A nanobody against a Chloroflexota YbaB/EbfC protein

How does a protein grip a surface that is mostly polar? This site offers a strand edge, adjoining loops and a lysine-rich helix, with little hydrophobic surface to bury. Each polar group a binder covers loses water and needs a replacement partner.

Our target is a nucleoid-associated protein of the YbaB/EbfC family from Chloroflexota, possibly just one domain of it: MNPKNLKNVFQMRNQMKQIQKKLKQTTVTQNNKSDTISVTVDGTFKIKEIKLNIENPDSKLIKNLENDLTETINKAIEKSQKNANAQLGSISNLLGM

We start from this nanobody: DVQLVESGGGLVQPGGSLRLSCAASGRSISLMGMGWFRQAPGKAREFVVAIMTDGTTYDAVSLEGRFTISRDNAKNTVYLQINSLRPEDTAVYYCASDLAQITNGYLNPDFFDYWGQGTLVTVSS

A model of the two together, with the target as the first chain:
């Protein structure tokens, strides 16, 4: 391996470590419209927490809860993806790509 | 369910000041991140200022502190105070709100869930 290529591999590895650290430290907490669901994901798309705040539920509320939870999780992941793409775009500029 | 209505735009002189309003309905502004964006003709929509649910504010550094966000929870309304107006401030100003909180991230238009129709600010001599 050419010495310049080896140096570039070390630099890319260090940049990947910093990207992973930043993404793990980024969180998105998404609420649904009724404030009965809160979903937190990190920048690596790992679900960190789901909180339900439901008092005196009826059967209609419970049936709608599954749909609301699905939508809330998908929104949290979508926003986390958008933030990760922006962070990756910043790293691409740094690497001269 | 969440609706945002901007008002207060118009024609103003350079060096003047203007206050825009954004009346929210459907959800309390104390439970939402609120922000202002603007879009000049032929340009991308850009971030101006935002206020988080905890009251923390963020502004675009390039705007040199001339733009201030505030809120009145009793009226469910956020305001944008624009000072020392310049011709380059001519744009459609949009109010936006967000049901999410982001930590160690950044603000862009794709993060906000609800948008107003915009109000035009024209700065001319």
């Amino acid at each position: 391996m050419n010495p310049k290529n080896l140096k570039n591999v070390f630099q890319m590895r260090n940049q990947m470590k910093q990207i992973q650290k930043k993404l793990k430290q980024t969180t998105v907490t998404q609420n649904n419209k009724s404030d009965t669901i809160s979903v937190t994901v990190d920048g690596t798309f790992k679900i960190k927490e789901i909180k339900l705040n439901i008092e005196n539920p009826d059967s209609k509320l419970i049936k709608n809860l599954e749909n609301d939870l699905t939508e809330t999780i998908n929104k949290a992941i979508e926003k986390s993806q958008k933030n990760a793409n922006a962070q990756l775009g910043s790293i691409s500029n740094l690497l001269g790509m | 369910d969440v609706q945002l209505v901007e008002s207060g735009g118009g024609l103003v002189q350079p060096g003047g000041s203007l206050r825009l309003s954004c009346a929210a309905s459907g959800r309390s502004i104390s439970l939402m991140g609120m922000g202002w964006f603007r879009q000049a003709p032929g340009k991308a929509r850009e971030f101006v200022v935002a206020i988080m649910t905890d009251g923390t504010t963020y502004d675009a550094v390039s705007l040199e502190g001339r733009f201030t966000i505030s809120r009145d929870n009793a009226k469910n309304t956020v305001y944008l105070q624009i000072n020392s107006l310049r011709p380059e401030d001519t744009a459609v100003y949009y109010c936006a709100s967000d049901l999410a909180q982001i930590t160690n991230g950044y603000l862009n238009p794709d993060f906000f869930d609800y948008w107003g129709q915009g109000t035009l600010v024209t700065v001319s001599s």

Every structure and every shift in binding here is computed, and none is measured. Numbering runs sequentially along each chain, without an antibody scheme. Changes are always in the binder, and the baseline is the best design so far.

Trial 1 combines R27Q and G105A. In CDR1, Arg27 forms a salt bridge with target Asp35 and hydrogen bonds to target Lys33's backbone; in CDR3, Gly105 grazes target Thr26 and Asn83. The pair is predicted to be strongly unfavorable for binding. No reliable pose emerges, so new contacts are unknown, but glutamine cannot supply arginine's charge.

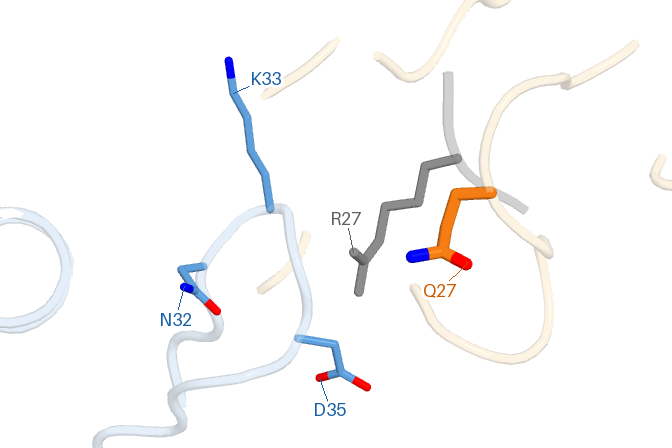
R27Q near target Asn32, Lys33 and Asp35, with the old side chain gray, the new one orange and target residues blue. These views use one predicted model apiece and draw its polar contacts as dashes; the text goes by what most predictions agree on, which may be fewer bonds.

Trial 2 makes G105F, Y106G and Y114F in CDR3. Besides Gly105's light contact, Tyr106 rests on target Ala86 and Tyr114 brushes target Lys33. Computationally, this binder fares far worse than the baseline. Its placement is uncertain; moving a ring into a glycine position may distort the loop.

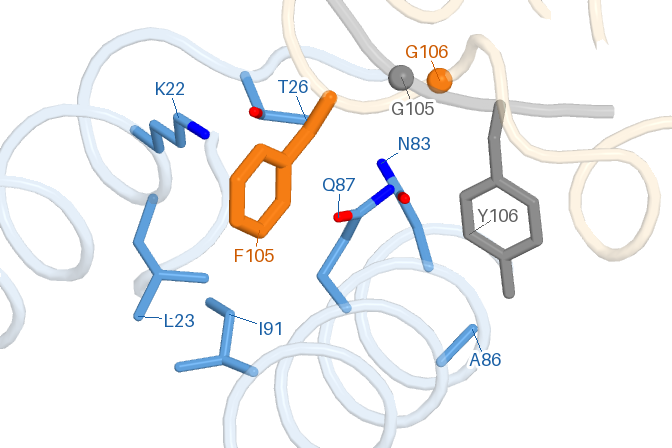
G105F and Y106G near target Thr26, Asn83 and Ala86.

Trial 3 pairs T103D with Y106D. Thr103 bonds backbone to backbone with target Thr27, while Tyr106 covers target Ala86. This is likely a setback. The pose is unresolved, though aspartate seems a poor cover for alanine's methyl group.

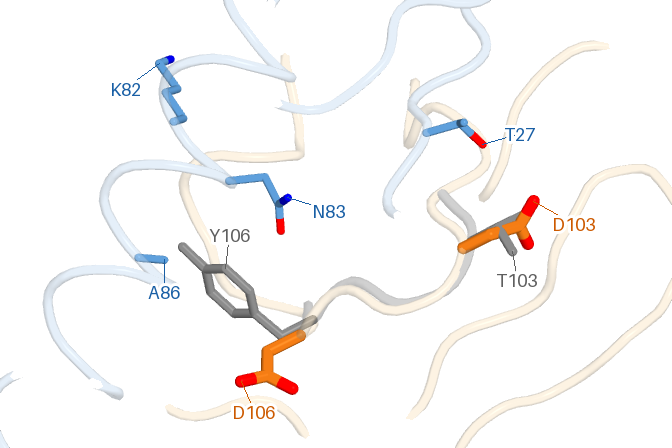
Y106D and T103D near target Thr27 and Ala86.

Trial 4 brings T56S and N104G. Thr56, in CDR2, has no steady partner; Asn104 hydrogen bonds with target Gln25's backbone and with target Thr26. The prediction is unfavorable for binding. No dependable pose results, but glycine removes an amide and may loosen CDR3.

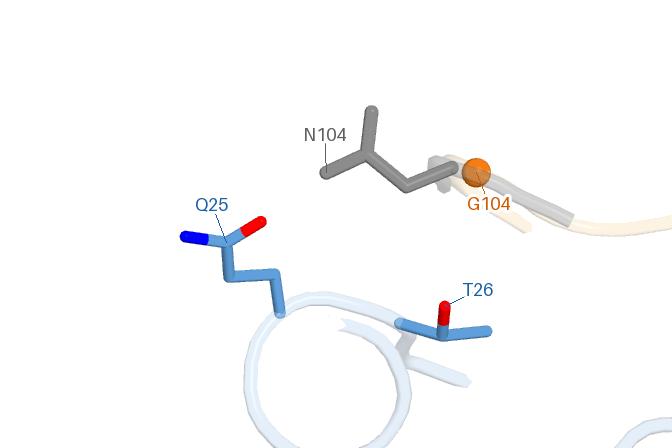
N104G beside target Gln25 and Thr26.

Trial 5 makes R27N and I102H. Arg27 holds the target's Lys33 and Asp35 loop, and Ile102 nestles against target Thr26, Val28 and Asn83. In the model, this binder falls far behind the baseline. Without a trustworthy pose, we can only suspect the lost charge or a polar ring on a scarce hydrophobic patch.

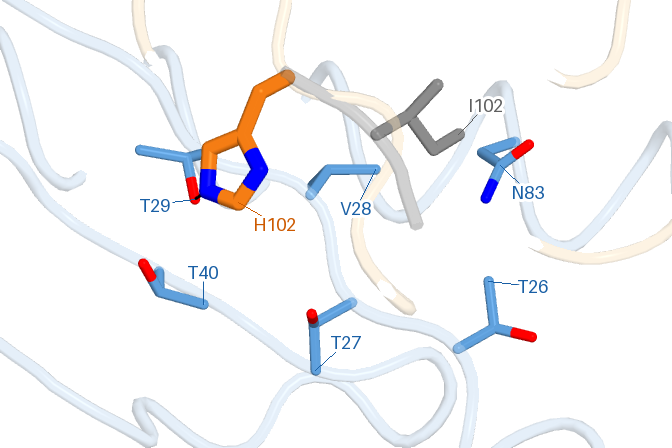
I102H among target Thr26, Val28 and Asn83.

Trial 6 tries L99Q and D110Q in CDR3. Leu99 lies against target Lys33 and pairs backbones with target Asn31; Asp110 leans on target Lys82. Together they are likely a setback. The docking is uncertain, but glutamine may suit lysine less well than either a hydrophobic or an acidic neighbor.

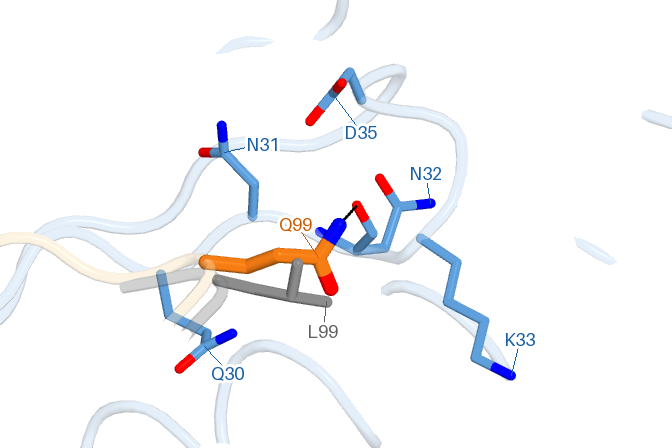
L99Q near target Asn31 and Lys33.

Trial 7 combines R27G and F111H. Arg27 bridges to target Asp35, while CDR3's Phe111 sits against target Val28 and Lys79, bonding to that lysine through its own backbone. The pair is computed to be unfavorable. No clear pose forms; both the missing charge and the more polar ring could contribute.

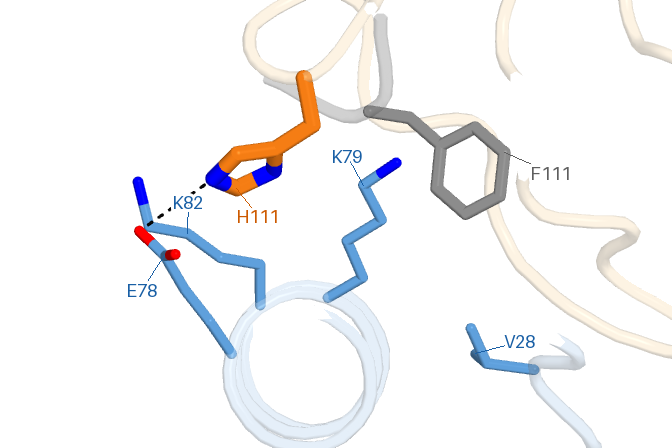
F111H near target Val28 and Lys79.

Trial 8 makes L31R, A100Y and I102S. CDR1's Leu31 skims target Asp35, Ala100 fits against target Gln30 and Lys79, and Ile102 covers target Val28. Computationally, this binder compares very unfavorably with the baseline. Its pose is unsettled; tyrosine may crowd one spot while serine underfills another.

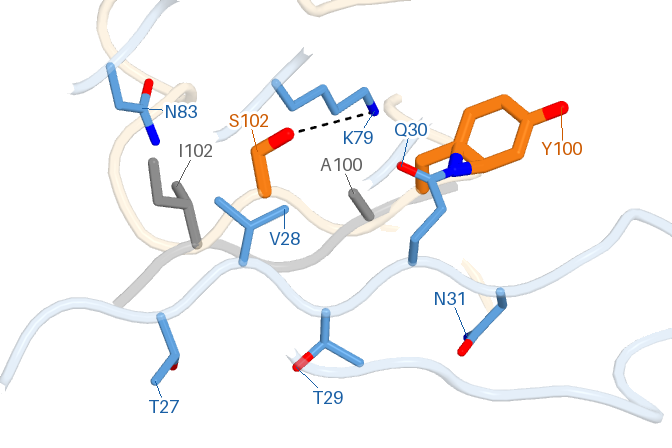
A100Y and I102S near target Val28, Gln30, Lys79 and Asn83.

Trial 9 pairs R27Y with A100L, replacing the partner of target Asp35 and the methyl tucked against target Gln30 and Lys79. This is likely a major setback. We get no credible pose, but lost charge and added bulk are again plausible causes.

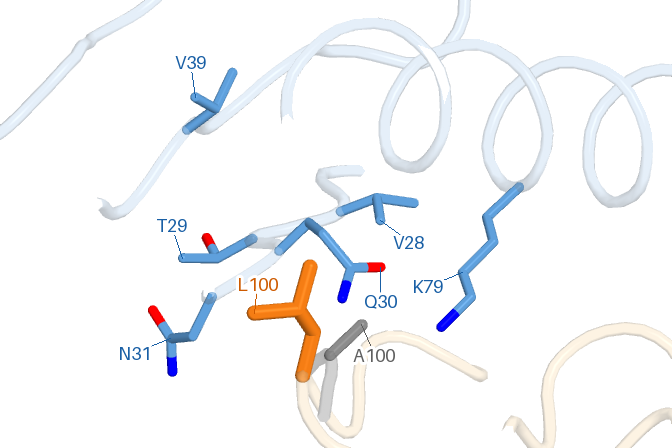
A100L, overlaid on the baseline's pose, near target Gln30 and Lys79.

Trial 10 introduces L99Y and Y114D. Both original residues touch target Lys33, Tyr114 only lightly. The changes are predicted to be unfavorable for binding. The placement is doubtful, so contacts cannot tell us why.

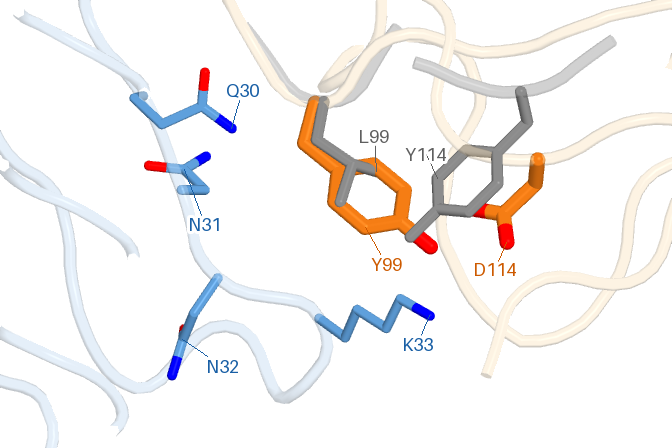
L99Y and Y114D near target Asn31 and Lys33.

Trial 11 makes N104Q and D110W. Asn104 bonds to target Gln25 and Thr26, and Asp110 adjoins target Lys82. The modelled binder does far worse than the baseline. With no firm pose, we can guess that the longer amide overshoots, or that tryptophan fits poorly beside the lysine.

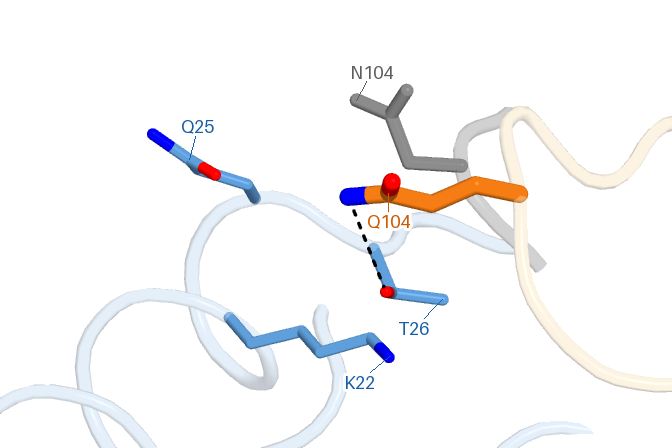
N104Q near target Lys22, Gln25 and Thr26.

Trial 12 combines D98T and A100D. CDR3's Asp98 forms a salt bridge with target Lys79, which Ala100 also touches. This is likely a large setback. The pose is indeterminate, but an acid moved along the loop apparently cannot substitute, perhaps because it lands in a cramped spot.

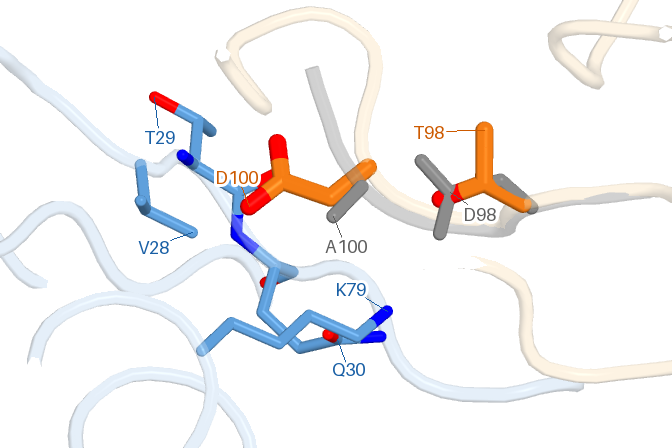
A100D and D98T, overlaid on the baseline's pose, near target Gln30 and Lys79.

Trial 13 brings D113Y and Y114R. Asp113 also bridges to target Lys79, and Tyr114 grazes target Lys33. The prediction is strongly unfavorable. No convincing pose appears; removing an acid and adding a base near lysines plausibly costs attraction.

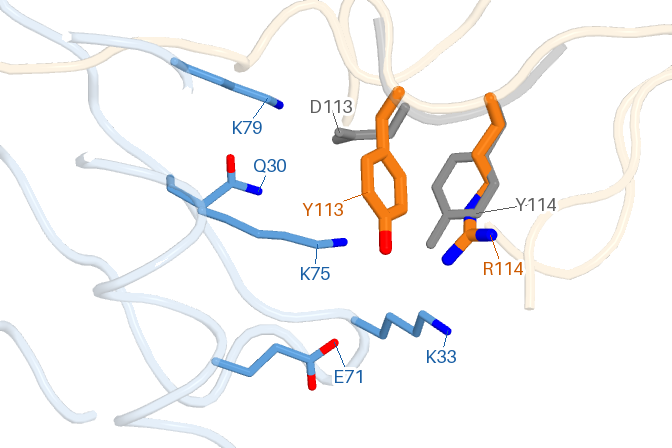
D113Y and Y114R, overlaid on the baseline's pose, near target Lys33, Lys75 and Lys79.

Trial 14 pairs T53R with F111W. Thr53, in CDR2, has no lasting contact, while Phe111 lies on target Val28 and Lys79. Computationally, this binder compares favorably with the baseline and replaces it. Arg53 hydrogen bonds to target Asn31 and forms a salt bridge with target Asp35. Trp111 keeps the packing but not the backbone bond, and binder Asp113 gains a bridge to target Lys75. Arginine's reach is an attractive explanation, though neither change is tested alone.

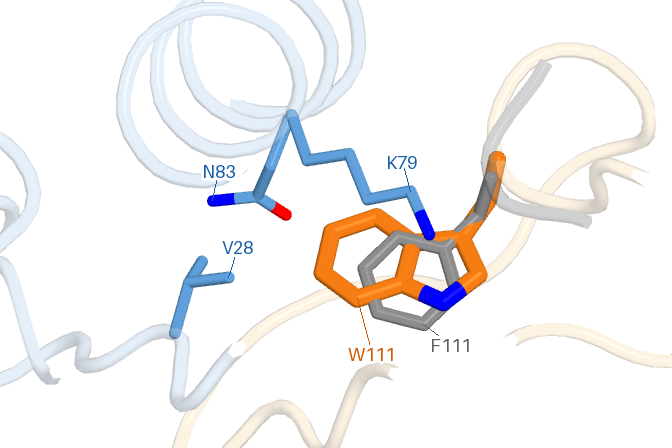
F111W near target Val28, Lys79 and Asn83.

Trial 15 makes R53S, A100S and I102V. Arg53 engages target Asn31 and Asp35, Ala100 meets target Gln30 and Lys79, and Ile102 covers target Thr26, Val28 and Asn83. This is likely a severe setback. Ser100 adds a hydrogen bond to target Lys79, but Ser53 loses its partners, Val102 makes only glancing contact, and binder Arg27 releases target Lys33's backbone. The losses probably outweigh the new bond.

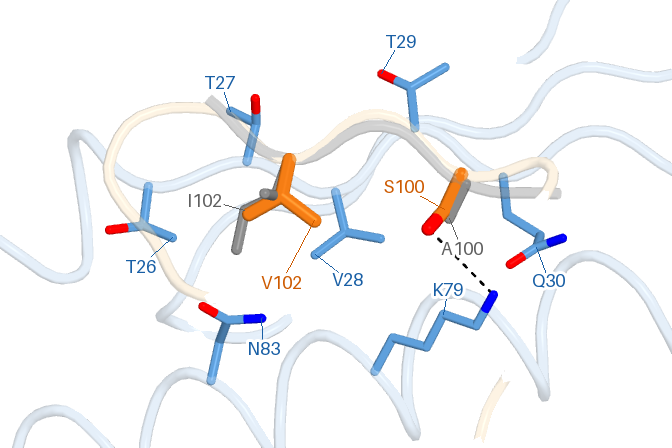
A100S and I102V near target Val28, Gln30, Lys79 and Asn83.

Trial 16 tries L31H and T103D. Leu31 brushes target Asp35, and Thr103 pairs with target Thr27's backbone. The pair is predicted to be very unfavorable. Yet His31 hydrogen bonds to target Asp35, and Asp103 keeps the backbone bond. The contacts do not explain this, although aspartate generally suits strands less well than threonine.

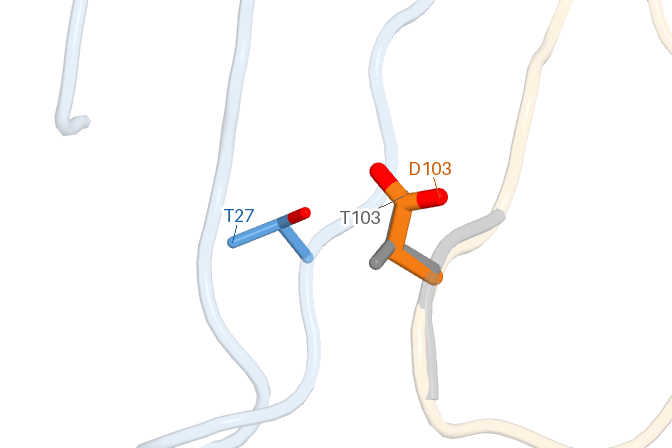
T103D beside target Thr27.

Trial 17 combines T56S, N108T and W111F. Thr56 has no steady contact, CDR3's Asn108 skims target Lys82 and Ala86, and Trp111 rests on target Val28 and Lys79. In the computation, this binder outperforms the baseline, and all three changes carry forward. Ser56 stays unengaged, Thr108 grazes only target Ala86, and Phe111 keeps the packing. Binder Leu99 gains a backbone hydrogen bond to target Asn31, while framework Asp1 loses its salt bridge with target Lys33. The cause is unclear, but T56S now seems an unlikely culprit in trial 4.

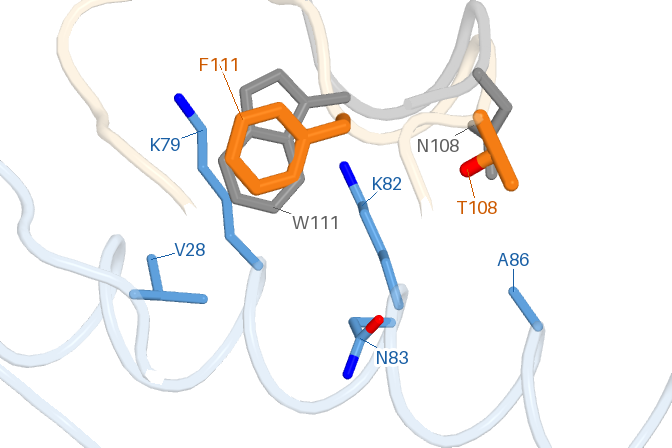
W111F and N108T near target Val28, Lys79, Lys82 and Ala86.

Trial 18 makes G33S and F111W. CDR1's Gly33 has no stable partner, and Phe111 sits on target Val28 and Lys79. This is likely an improvement, and it becomes the baseline. Ser33 makes no steady contact, while Trp111 keeps the packing and hydrogen bonds with target Lys79, including its backbone. Binder Arg53 settles against target Asn31, but Leu99 loses its bonds to that residue and Ala100 leaves target Lys79. Since either ring appears in an improved design, the gain may depend on context, perhaps serine shaping CDR1.

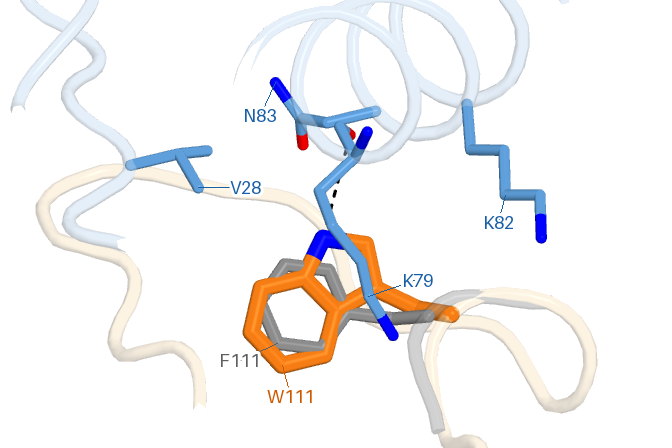
F111W near target Val28, Lys79, Lys82 and Asn83.

That design is the best overall, carrying G33S, T53R, T56S, N108T and F111W. It is predicted to bind far better than the start, with a confidently modelled interface.

Its sequence is: DVQLVESGGGLVQPGGSLRLSCAASGRSISLMSMGWFRQAPGKAREFVVAIMRDGSTYDAVSLEGRFTISRDNAKNTVYLQINSLRPEDTAVYYCASDLAQITNGYLTPDWFDYWGQGTLVTVSS

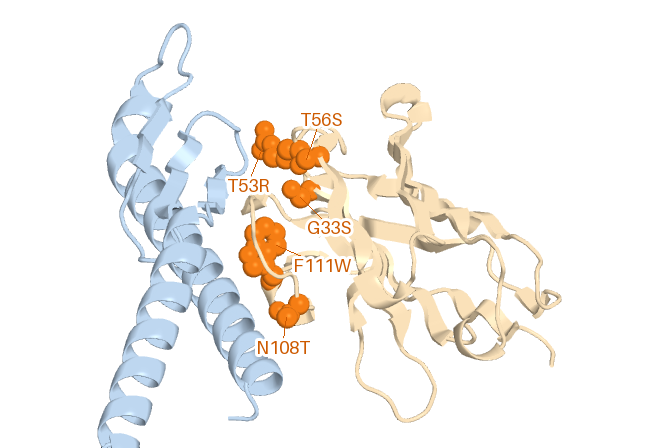
The final complex, with the target pale blue, the binder pale orange and side chains that differ from the start as orange spheres.

So what does this target want? Since changes came in groups, these preferences are inferences. The predictions favor a CDR3 that runs along the target strand, with binder Gln101 and Thr103 pairing backbones with target Thr29 and Thr27, and binder Asn104 holding target Gln25 and Thr26. They favor a small alanine at binder position 100, isoleucine at 102 and phenylalanine or tryptophan at 111 around target Val28, leucine at 99 against target Lys33, and tyrosine at 106 over target Ala86.

They also favor matched charges: binder arginines at 27 and 53 for target Asp35, and binder aspartates at 1 for target Lys33, at 98 and 113 for target Lys79, with 113 also reaching Lys75, and at 110 beside target Lys82. They argue against removing those arginines or the CDR3 acids, enlarging Ala100 or Gly105, putting aspartate at 103, and making the hydrophobic contacts small or polar. An added hydrogen bond is no guarantee of better predicted binding.